# Reading a nanobody interface on ribosomal protein uL18

The starting design is a 123-residue nanobody that sits across the strands and neighbouring loops of its target, large ribosomal subunit protein uL18 from Mycoplasmoides genitalium. All structures and outcomes here come from computation, not from an assay.

Target sequence: MTRNDKRRIRHKRIVKKIRLTNLNNRVVLIVIKSLKNISVQAWDFSKNVVLTSSSSLQLKLKNGNKENAKLVGMDIATKLIKLNQKDVVFDTGGSKYHGRIAALAEGARAKGLNF

Starting design: QVQLVESGGGLVQAGGSLRLSCAASGFTGIIITMGWYRQAPGKEREFVAAITVISGRTYYADSVKGRFTISRDNAKNTVYLQMNSLKPEDTAVYYCAVTELNLSTMVPSPPYWGQGTQVTVSS

Backbone model:
Amino acid sequence: MTRNDKRRIRHKRIVKKIRLTNLNNRVVLIVIKSLKNISVQAWDFSKNVVLTSSSSLQLKLKNGNKENAKLVGMDIATKLIKLNQKDVVFDTGGSKYHGRIAALAEGARAKGLNF
Amino acid sequence: QVQLVESGGGLVQAGGSLRLSCAASGFTGIIITMGWYRQAPGKEREFVAAITVISGRTYYADSVKGRFTISRDNAKNTVYLQMNSLKPEDTAVYYCAVTELNLSTMVPSPPYWGQGTQVTVSS
Repeated sequence: MTRNDKRRIRHKRIVKKIRLTNLNNRVVLIVIKSLKNISVQAWDFSKNVVLTSSSSLQLKLKNGNKENAKLVGMDIATKLIKLNQKDVVFDTGGSKYHGRIAALAEGARAKGLNF
Repeated sequence: QVQLVESGGGLVQAGGSLRLSCAASGFTGIIITMGWYRQAPGKEREFVAAITVISGRTYYADSVKGRFTISRDNAKNTVYLQMNSLKPEDTAVYYCAVTELNLSTMVPSPPYWGQGTQVTVSS
């Protein structure tokens, strides 16, 4: 292995590490609440697509309370892991991380999402 | 019916600035994302910037980060792209994209696209 090969391998590892921490290239989870339901979409902005989604309505749950929000979080996480997407951005705007949104996040983390 | 009206494109010298706007109307659900994409001649359409309406959080392609700023007018369903320090490689047709959520089904729509506005950056 040449000196240039070692530099390329190290450079690739550094670039990969930077991209893994870059929030703009990750799948983004957007949570939408209503009086009766809660929904989450997993966005890939690079392709302008919703990769998958979940909601209290899709799961045929009675309402979107905290308990059911956790189930929705578990469901979106299970779907994303099947798509090999474990590192996501949880889009709350940096505020109001409590109630139903926090319950959804707990469920998602319990099923293996990293954010 | 859903309408997206882009404006603000034009010809500008390298290093200059332009501000694009996209006015969205005719939606029956709630808008969840607004964004900008661009397509240069002979290339695929690529992501530029997006804003999530509920949180106001912004996302940028690496090629424009630090030079472009996406923003929106909360009172109007209008999204803006402030483009500073423009380079010839920014020359493209810029498209507005909007996605809504149907609150009855909790299913997001496919994205709606504007007709595009030309941005040309000369050296």

Numbering runs sequentially along each chain, without an antibody scheme. The binder's Thr33, Phe47, Ala50 and Tyr59 surround target Phe45. In CDR2, binder Thr52, Ser55 and Tyr59 hydrogen-bond to target Asp91. Framework Tyr37 bonds to target Asn48 and the Phe45 backbone, while CDR3 stretches across the target's strands to Leu57.

## 1. Leu101Phe+Thr105Asn+Pro111Leu

Q: Quick check on Leu101Phe+Thr105Asn+Pro111Leu: predicted gain, loss, or wash?

A: A large loss. In the starting design, binder Leu101 rests on target Ile32, Thr105 grazes target Leu57, and Pro111 meets target Asn48. The variant cannot be placed reliably, and no single substitution can be blamed.

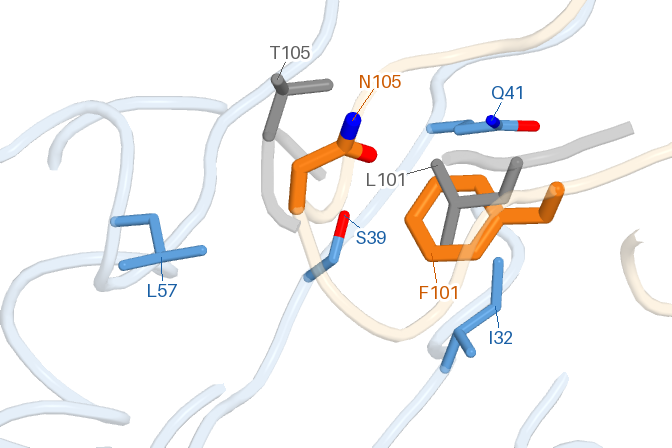
Leu101Phe and Thr105Asn near target Ile32, Ser39, Gln41 and Leu57, with old side chains gray, new ones orange and target residues blue. In every panel, a dashed line is a polar contact in that particular model; the text follows the consensus of the predictions, so the two can differ.

## 2. Ala97Ser+Met106Pro+Pro108Thr

Q: Would Ala97Ser+Met106Pro+Pro108Thr help or hurt the modelled interaction?

A: Hurt, badly. Binder Ala97 only brushes target Asn48, but Met106 covers target Asn37, Ile38, Ser39, Ser55 and Leu57, and binder Pro108 lies against target Gln41 and Val50. No dependable complex emerges, perhaps because adding one proline and removing another reshapes CDR3.

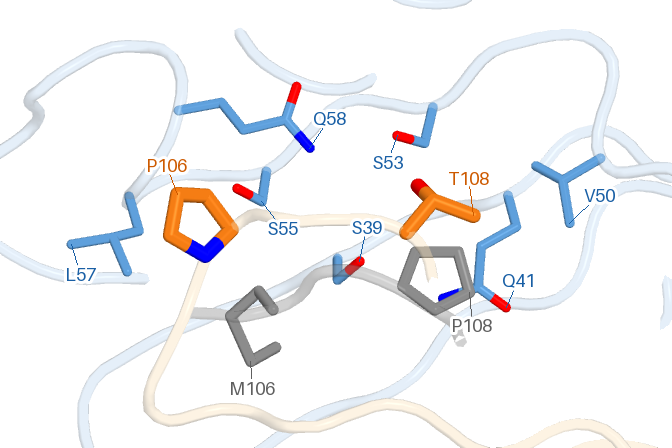
Met106Pro and Pro108Thr overlaid on the earlier pose, near target Ser39, Gln41, Val50 and Leu57.

## 3. Leu103Asp

Q: Is Leu103Asp predicted to bind better or worse than the running best?

A: Neither; about the same, so it is not kept. Binder Leu103 hardly reaches target Ile32, and aspartate finds no lasting partner. The binder's own Ile32 loses contact with target Trp43, at no evident cost.

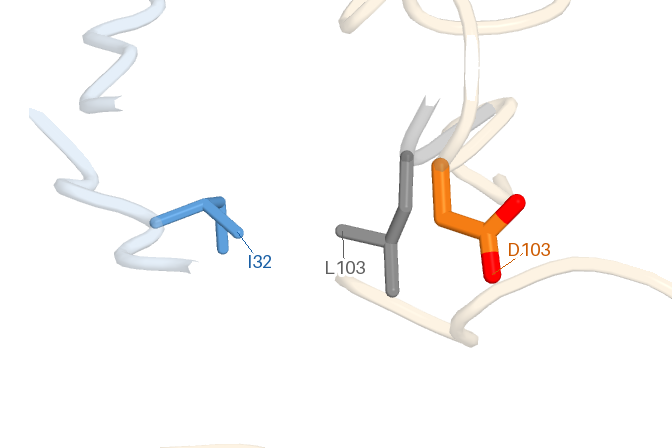
Leu103Asp beside target Ile32.

## 4. Thr99Trp

Q: In what direction, if any, would Thr99Trp move predicted binding?

A: Sharply downward. Binder Thr99 sits against target Trp43, whereas the tryptophan variant has no trustworthy placement. There is probably too little room for a second bulky ring system.

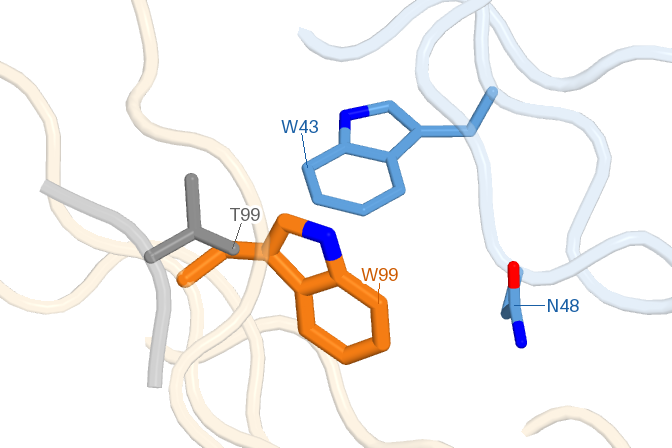
Thr99Trp beside target Trp43 and Asn48.

## 5. Leu103Glu

Q: If Leu103Glu were the only difference from the running best, would computed binding remain the same?

A: No, it would increase, and this becomes the running best. Glutamate gives up leucine's faint touch on target Ile32 and makes no steady contact. Binder Ile32 trades target Trp43 for Ile30, a gain absent with aspartate. That may contribute, though the contacts leave unclear why the two acids differ.

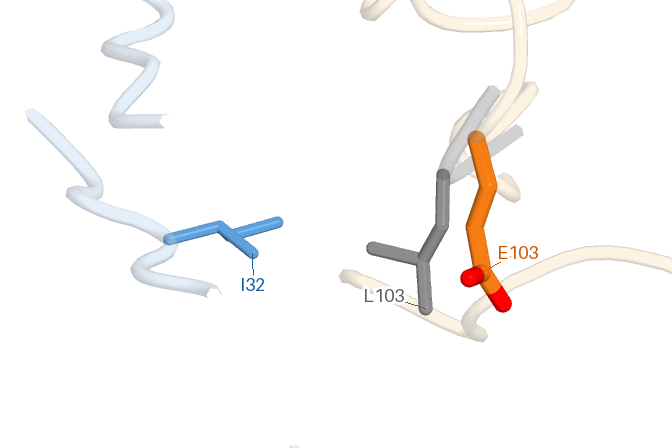
Leu103Glu beside target Ile32.

## 6. Thr52Val

Q: Quick check on Thr52Val: predicted gain, loss, or wash?

A: Loss. Replacing the hydroxyl with a methyl preserves contact with target Ile30 but removes both the hydrogen bond and the packing with target Asp91. Binder Ile54 and Ser55 now touch target Gly93. In this sequence context, the altered fit around target Asp91 may be the cost.

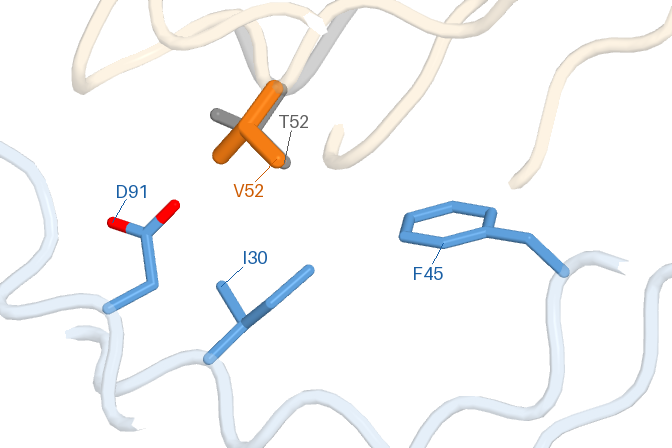
Thr52Val among target Ile30, Phe45 and Asp91.

## 7. Ile32Ser+Ser55Tyr+Ser104Gly

Q: Would Ile32Ser+Ser55Tyr+Ser104Gly help or hurt the predicted interaction?

A: Hurt, greatly. Beforehand, binder Ile32 contacts target Ile30, binder Ser55 bonds to target Asp91, and binder Ser104 skims target Leu57. Afterwards the binder's position is uncertain. Lost hydrophobic contact, crowding by tyrosine and a looser loop are all possible causes.

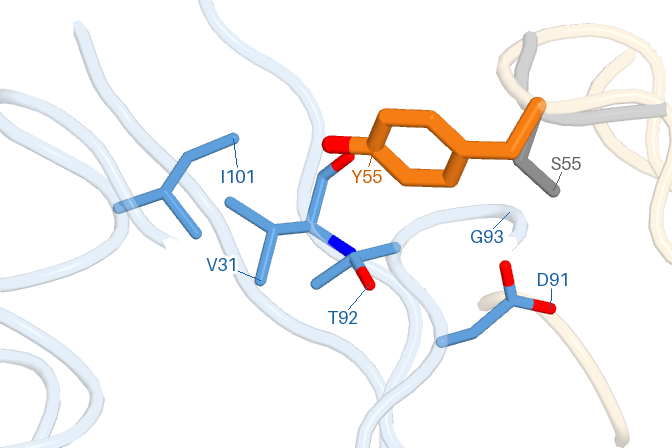
Ser55Tyr overlaid on the earlier pose, near target Asp91, Thr92 and Gly93.

## 8. Pro111Asp

Q: Is Pro111Asp expected to bind better or worse than the running best?

A: Far worse. Binder Pro111 leans on target Asn48, and with aspartate no convincing complex forms. Variant 1 also replaces this proline, and both results fit the idea that its rigid ring helps shape CDR3.

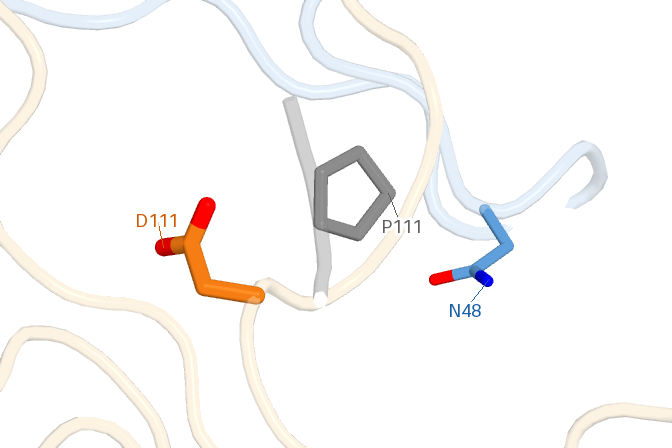
Pro111Asp beside target Asn48.

## 9. Ile32Val+Tyr59Met+Val107Ile

Q: In what direction, if any, would Ile32Val+Tyr59Met+Val107Ile move modelled binding?

A: Downward. Binder Tyr59 contacts target Val28 and Phe45 and bonds to Asp91, while methionine merely grazes Val28. Binder Val32 keeps target Ile30 and adds target Ile32, and binder Ile107 newly brushes target Gln58. Binder Arg57 gains a salt bridge to target Asp91, and binder Pro108 reaches target Ser53. Losing tyrosine plausibly outweighs these gains, though its effect is not isolated.

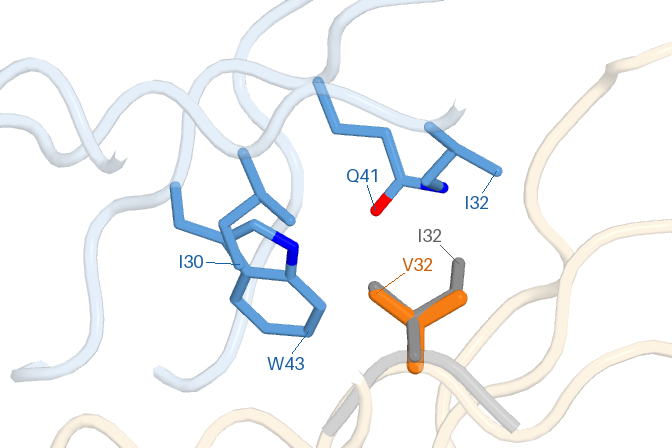
Ile32Val among target Ile30, Ile32, Gln41 and Trp43.

## 10. Ser55Lys

Q: With Ser55Lys as the only difference, would predicted binding remain the same?

A: No, it would fall steeply. Binder Ser55 hydrogen-bonds to target Asp91, and the lysine variant finds no reliable seat. Although its charge complements aspartate, lysine may be too long for this spot.

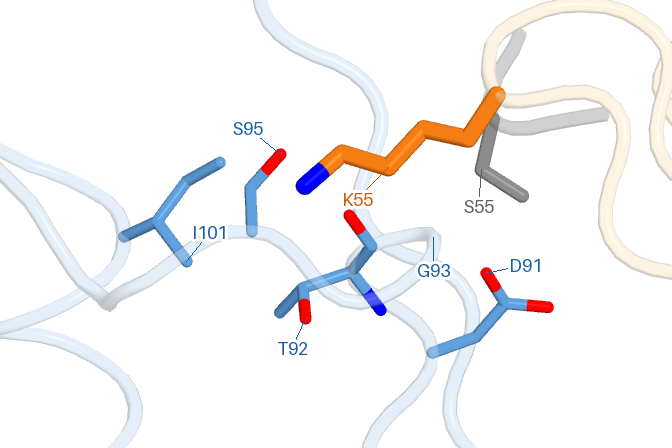
Ser55Lys overlaid on the earlier pose, near target Asp91, Thr92, Gly93 and Ser95.

## 11. Arg57Ser

Q: Quick check on Arg57Ser: computed gain, loss, or wash?

A: Loss. Binder Arg57 lies along target Asp91 and Gly93, while serine offers a hydrogen bond to Asp91 instead. That bond apparently cannot replace arginine's broad, positively charged end.

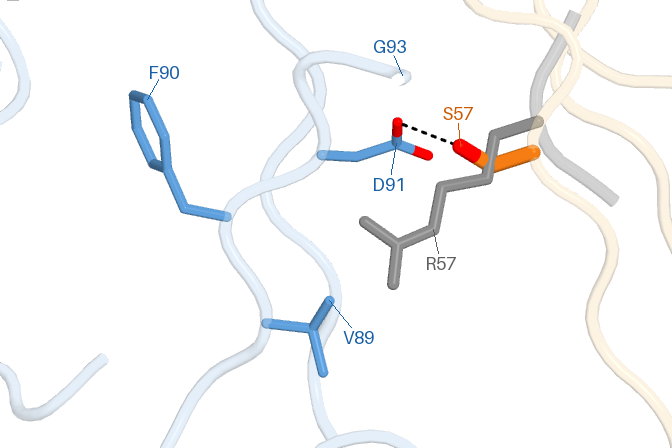
Arg57Ser near target Val89, Phe90, Asp91 and Gly93.

## 12. Ile32Val+Thr99Ser+Met106Leu

Q: Would Ile32Val+Thr99Ser+Met106Leu help or hurt the modelled interaction?

A: Help, and all three join Glu103 in the running best. The binder's smaller Val32 and Ser99 retain target Ile30 and Trp43, respectively. Leu106 keeps methionine's contacts with target Asn37, Ser39 and Leu57 and adds target Ser55, while binder Pro108 gains target Ser53. CDR3 may sit more snugly, but the credit belongs to the set.

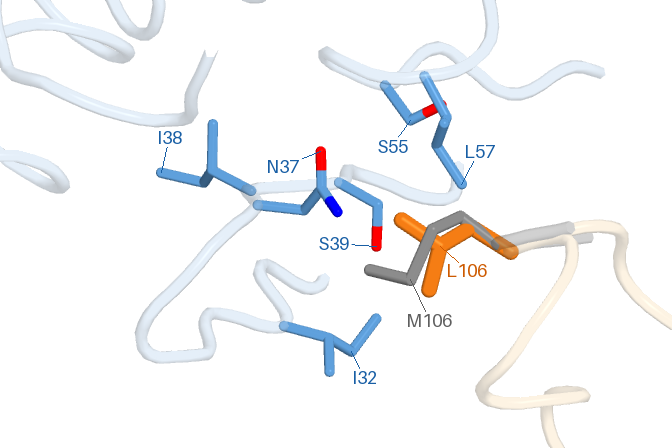
Met106Leu among target Asn37, Ser39, Ser55 and Leu57.

## 13. Thr33Trp+Thr52Asn+Tyr59Met

Q: Is Thr33Trp+Thr52Asn+Tyr59Met predicted to bind better or worse than the running best?

A: Far worse, with no credible bound arrangement. Binder Thr33 normally meets target Trp43 and Phe45, while binder Thr52 and Tyr59 combine hydrophobic contacts with hydrogen bonds to target Asp91. Disturbing both patches together is probably too much.

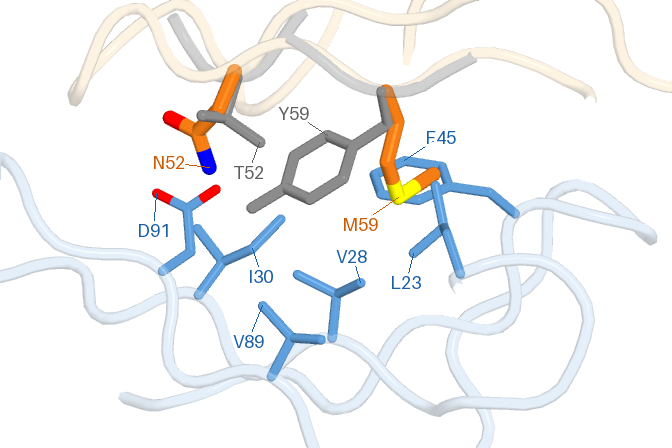
Tyr59Met and Thr52Asn overlaid on the earlier pose, near target Val28, Ile30, Phe45 and Asp91.

## 14. Ser104Tyr

Q: In what direction, if any, would Ser104Tyr move computed binding?

A: Far downward. Binder Ser104 scarcely touches target Leu57, yet the variant cannot be positioned with confidence. So faint a contact does not explain the drop.

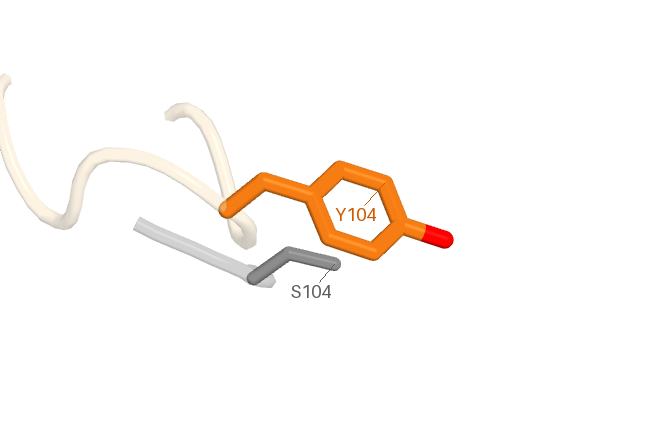
Ser104Tyr overlaid on the earlier pose, with no target residue close enough to draw.

## 15. Val32Ile+Thr52Ile+Ser99Thr

Q: If Val32Ile+Thr52Ile+Ser99Thr were the only changes, would predicted binding remain the same?

A: No, it would decrease greatly. The binder's restored Ile32 and Thr99 keep target Ile30 and Trp43. Ile52 contacts target Ile30, Phe45 and Asp91 without threonine's hydrogen bond, and binder Tyr59 also loses its bond to Asp91. Binder Ile54 and Ser55 gain target Gly93. The larger isoleucine may displace CDR2, although the reversions could also matter.

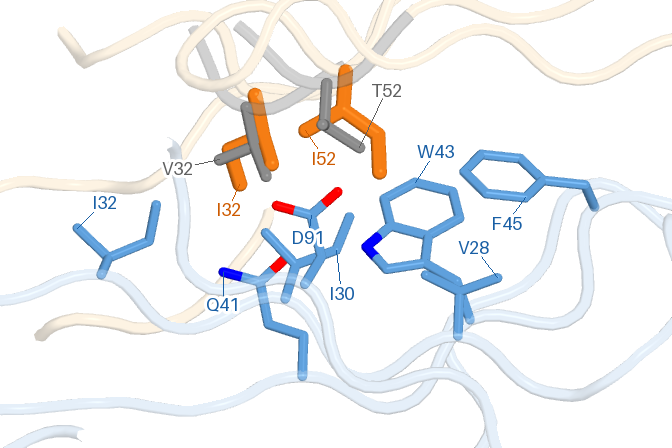
Thr52Ile and Val32Ile among target Ile30, Trp43, Phe45 and Asp91.

## 16. Ser55Leu

Q: Quick check on Ser55Leu: predicted gain, loss, or wash?

A: A heavy loss. Leucine cannot supply binder Ser55's hydrogen bond to target Asp91, and the complex becomes uncertain. Together with the tyrosine and lysine variants, this suggests a need for a small polar side chain.

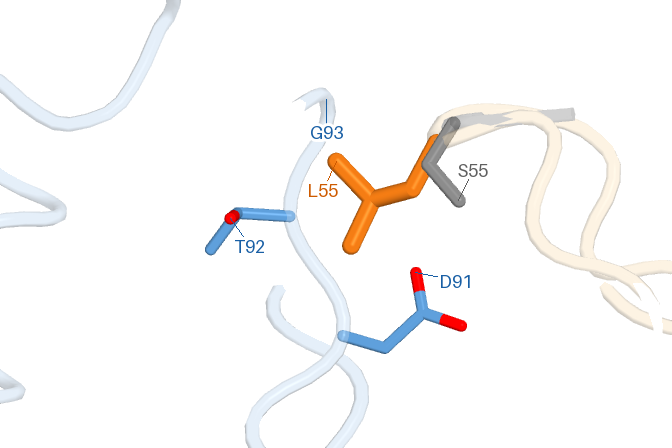
Ser55Leu overlaid on the earlier pose, near target Asp91, Thr92 and Gly93.

## 17. Thr52Val

Q: On the present running best, would Thr52Val help or hurt the modelled interaction?

A: Help, and it is carried forward. Valine again gives up the hydrogen bond, but this time stays against both target Ile30 and Asp91. Only Ile32Val+Thr99Ser+Met106Leu separates this from variant 6, so those substitutions may let a threonine-sized hydrophobic group fit without shifting CDR2.

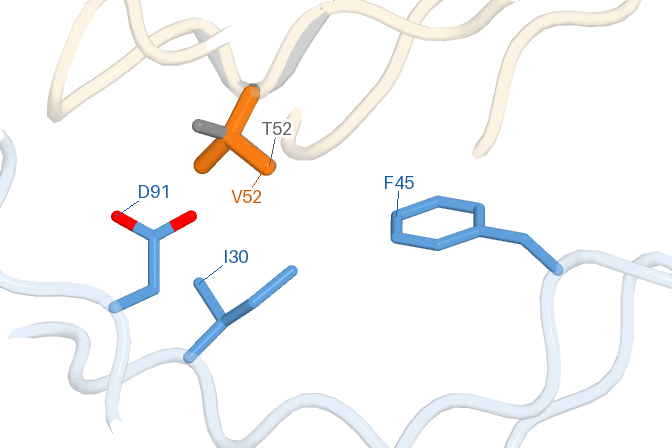
Thr52Val among target Ile30, Phe45 and Asp91.

## 18. Arg57Lys

Q: Is Arg57Lys expected to bind better or worse than the running best?

A: Worse. Lysine keeps the charge and the contact with target Asp91, and binder Ser55 gains target Gly93, so the contacts offer no clear cause. Since serine also falls short, arginine's flat guanidinium group may matter beyond its charge.

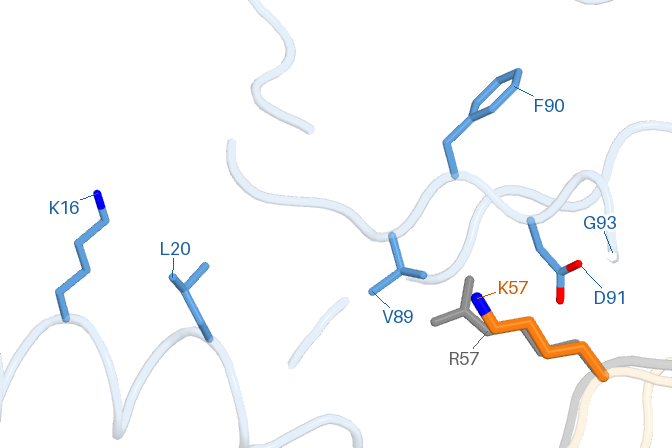
Arg57Lys near target Val89, Phe90, Asp91 and Gly93.

## 19. Thr105Gly

Q: In what direction, if any, would Thr105Gly move predicted binding?

A: Steeply downward. Binder Thr105 only skims target Leu57, and glycine lightly touches target Ser55, Leu57 and Gln58. Next door, binder Leu106 gains a backbone hydrogen bond to target Gln58 but loses target Asn37, Ser39 and Ser55. Glycine's flexibility probably lets the leucine slip from its seat.

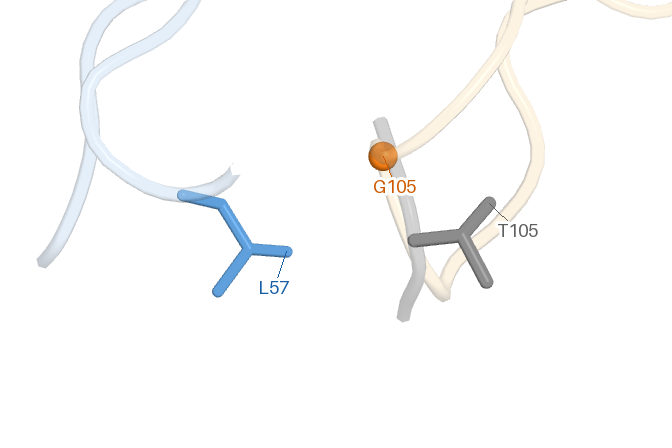
Thr105Gly beside target Leu57.

## What this target wants

The overall best is variant 17, carrying Ile32Val+Thr52Val+Thr99Ser+Leu103Glu+Met106Leu. Its complex is confidently modelled, and its predicted binding is far better than the starting design's.

Final design: QVQLVESGGGLVQAGGSLRLSCAASGFTGIIVTMGWYRQAPGKEREFVAAIVVISGRTYYADSVKGRFTISRDNAKNTVYLQMNSLKPEDTAVYYCAVSELNESTLVPSPPYWGQGTQVTVSS

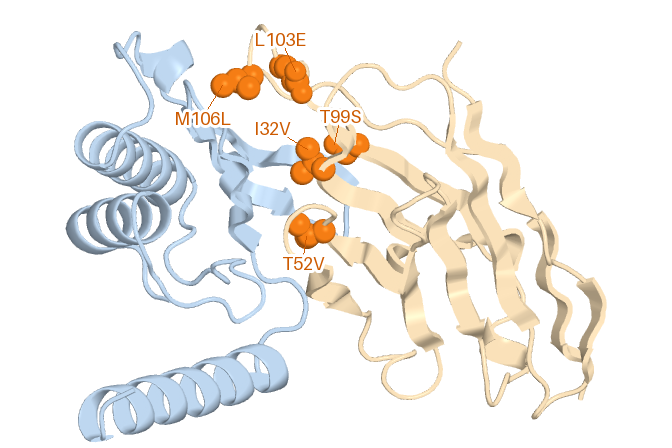
The final complex, with the target pale blue, the binder pale orange and side chains that differ from the start as orange spheres.

Around target Trp43 and Phe45, the predictions favor compact binder residues (Thr33, Ala50 and Ser99) flanked by aromatic Tyr37, Phe47 and Tyr59. Aliphatic side chains at binder positions 32, 52, 54 and 101 cover target Ile30 and Ile32. Several of these positions are never varied alone, so their roles rest mainly on modelled contacts.

At target Asp91, the predictions favor the binder's small Ser55, hydrogen-bonding Tyr59 and charged Arg57. Binder position 52 suits threonine or valine, depending on the rest of the sequence.

In CDR3, they favor hydrophobic Leu106 against target Ser39 and Leu57, prolines at binder positions 108 and 111, and glutamate at 103 despite its lack of a steady partner. They argue against bulky side chains at binder positions 55, 99 and 104, serine or lysine at 57, and glycine at 105.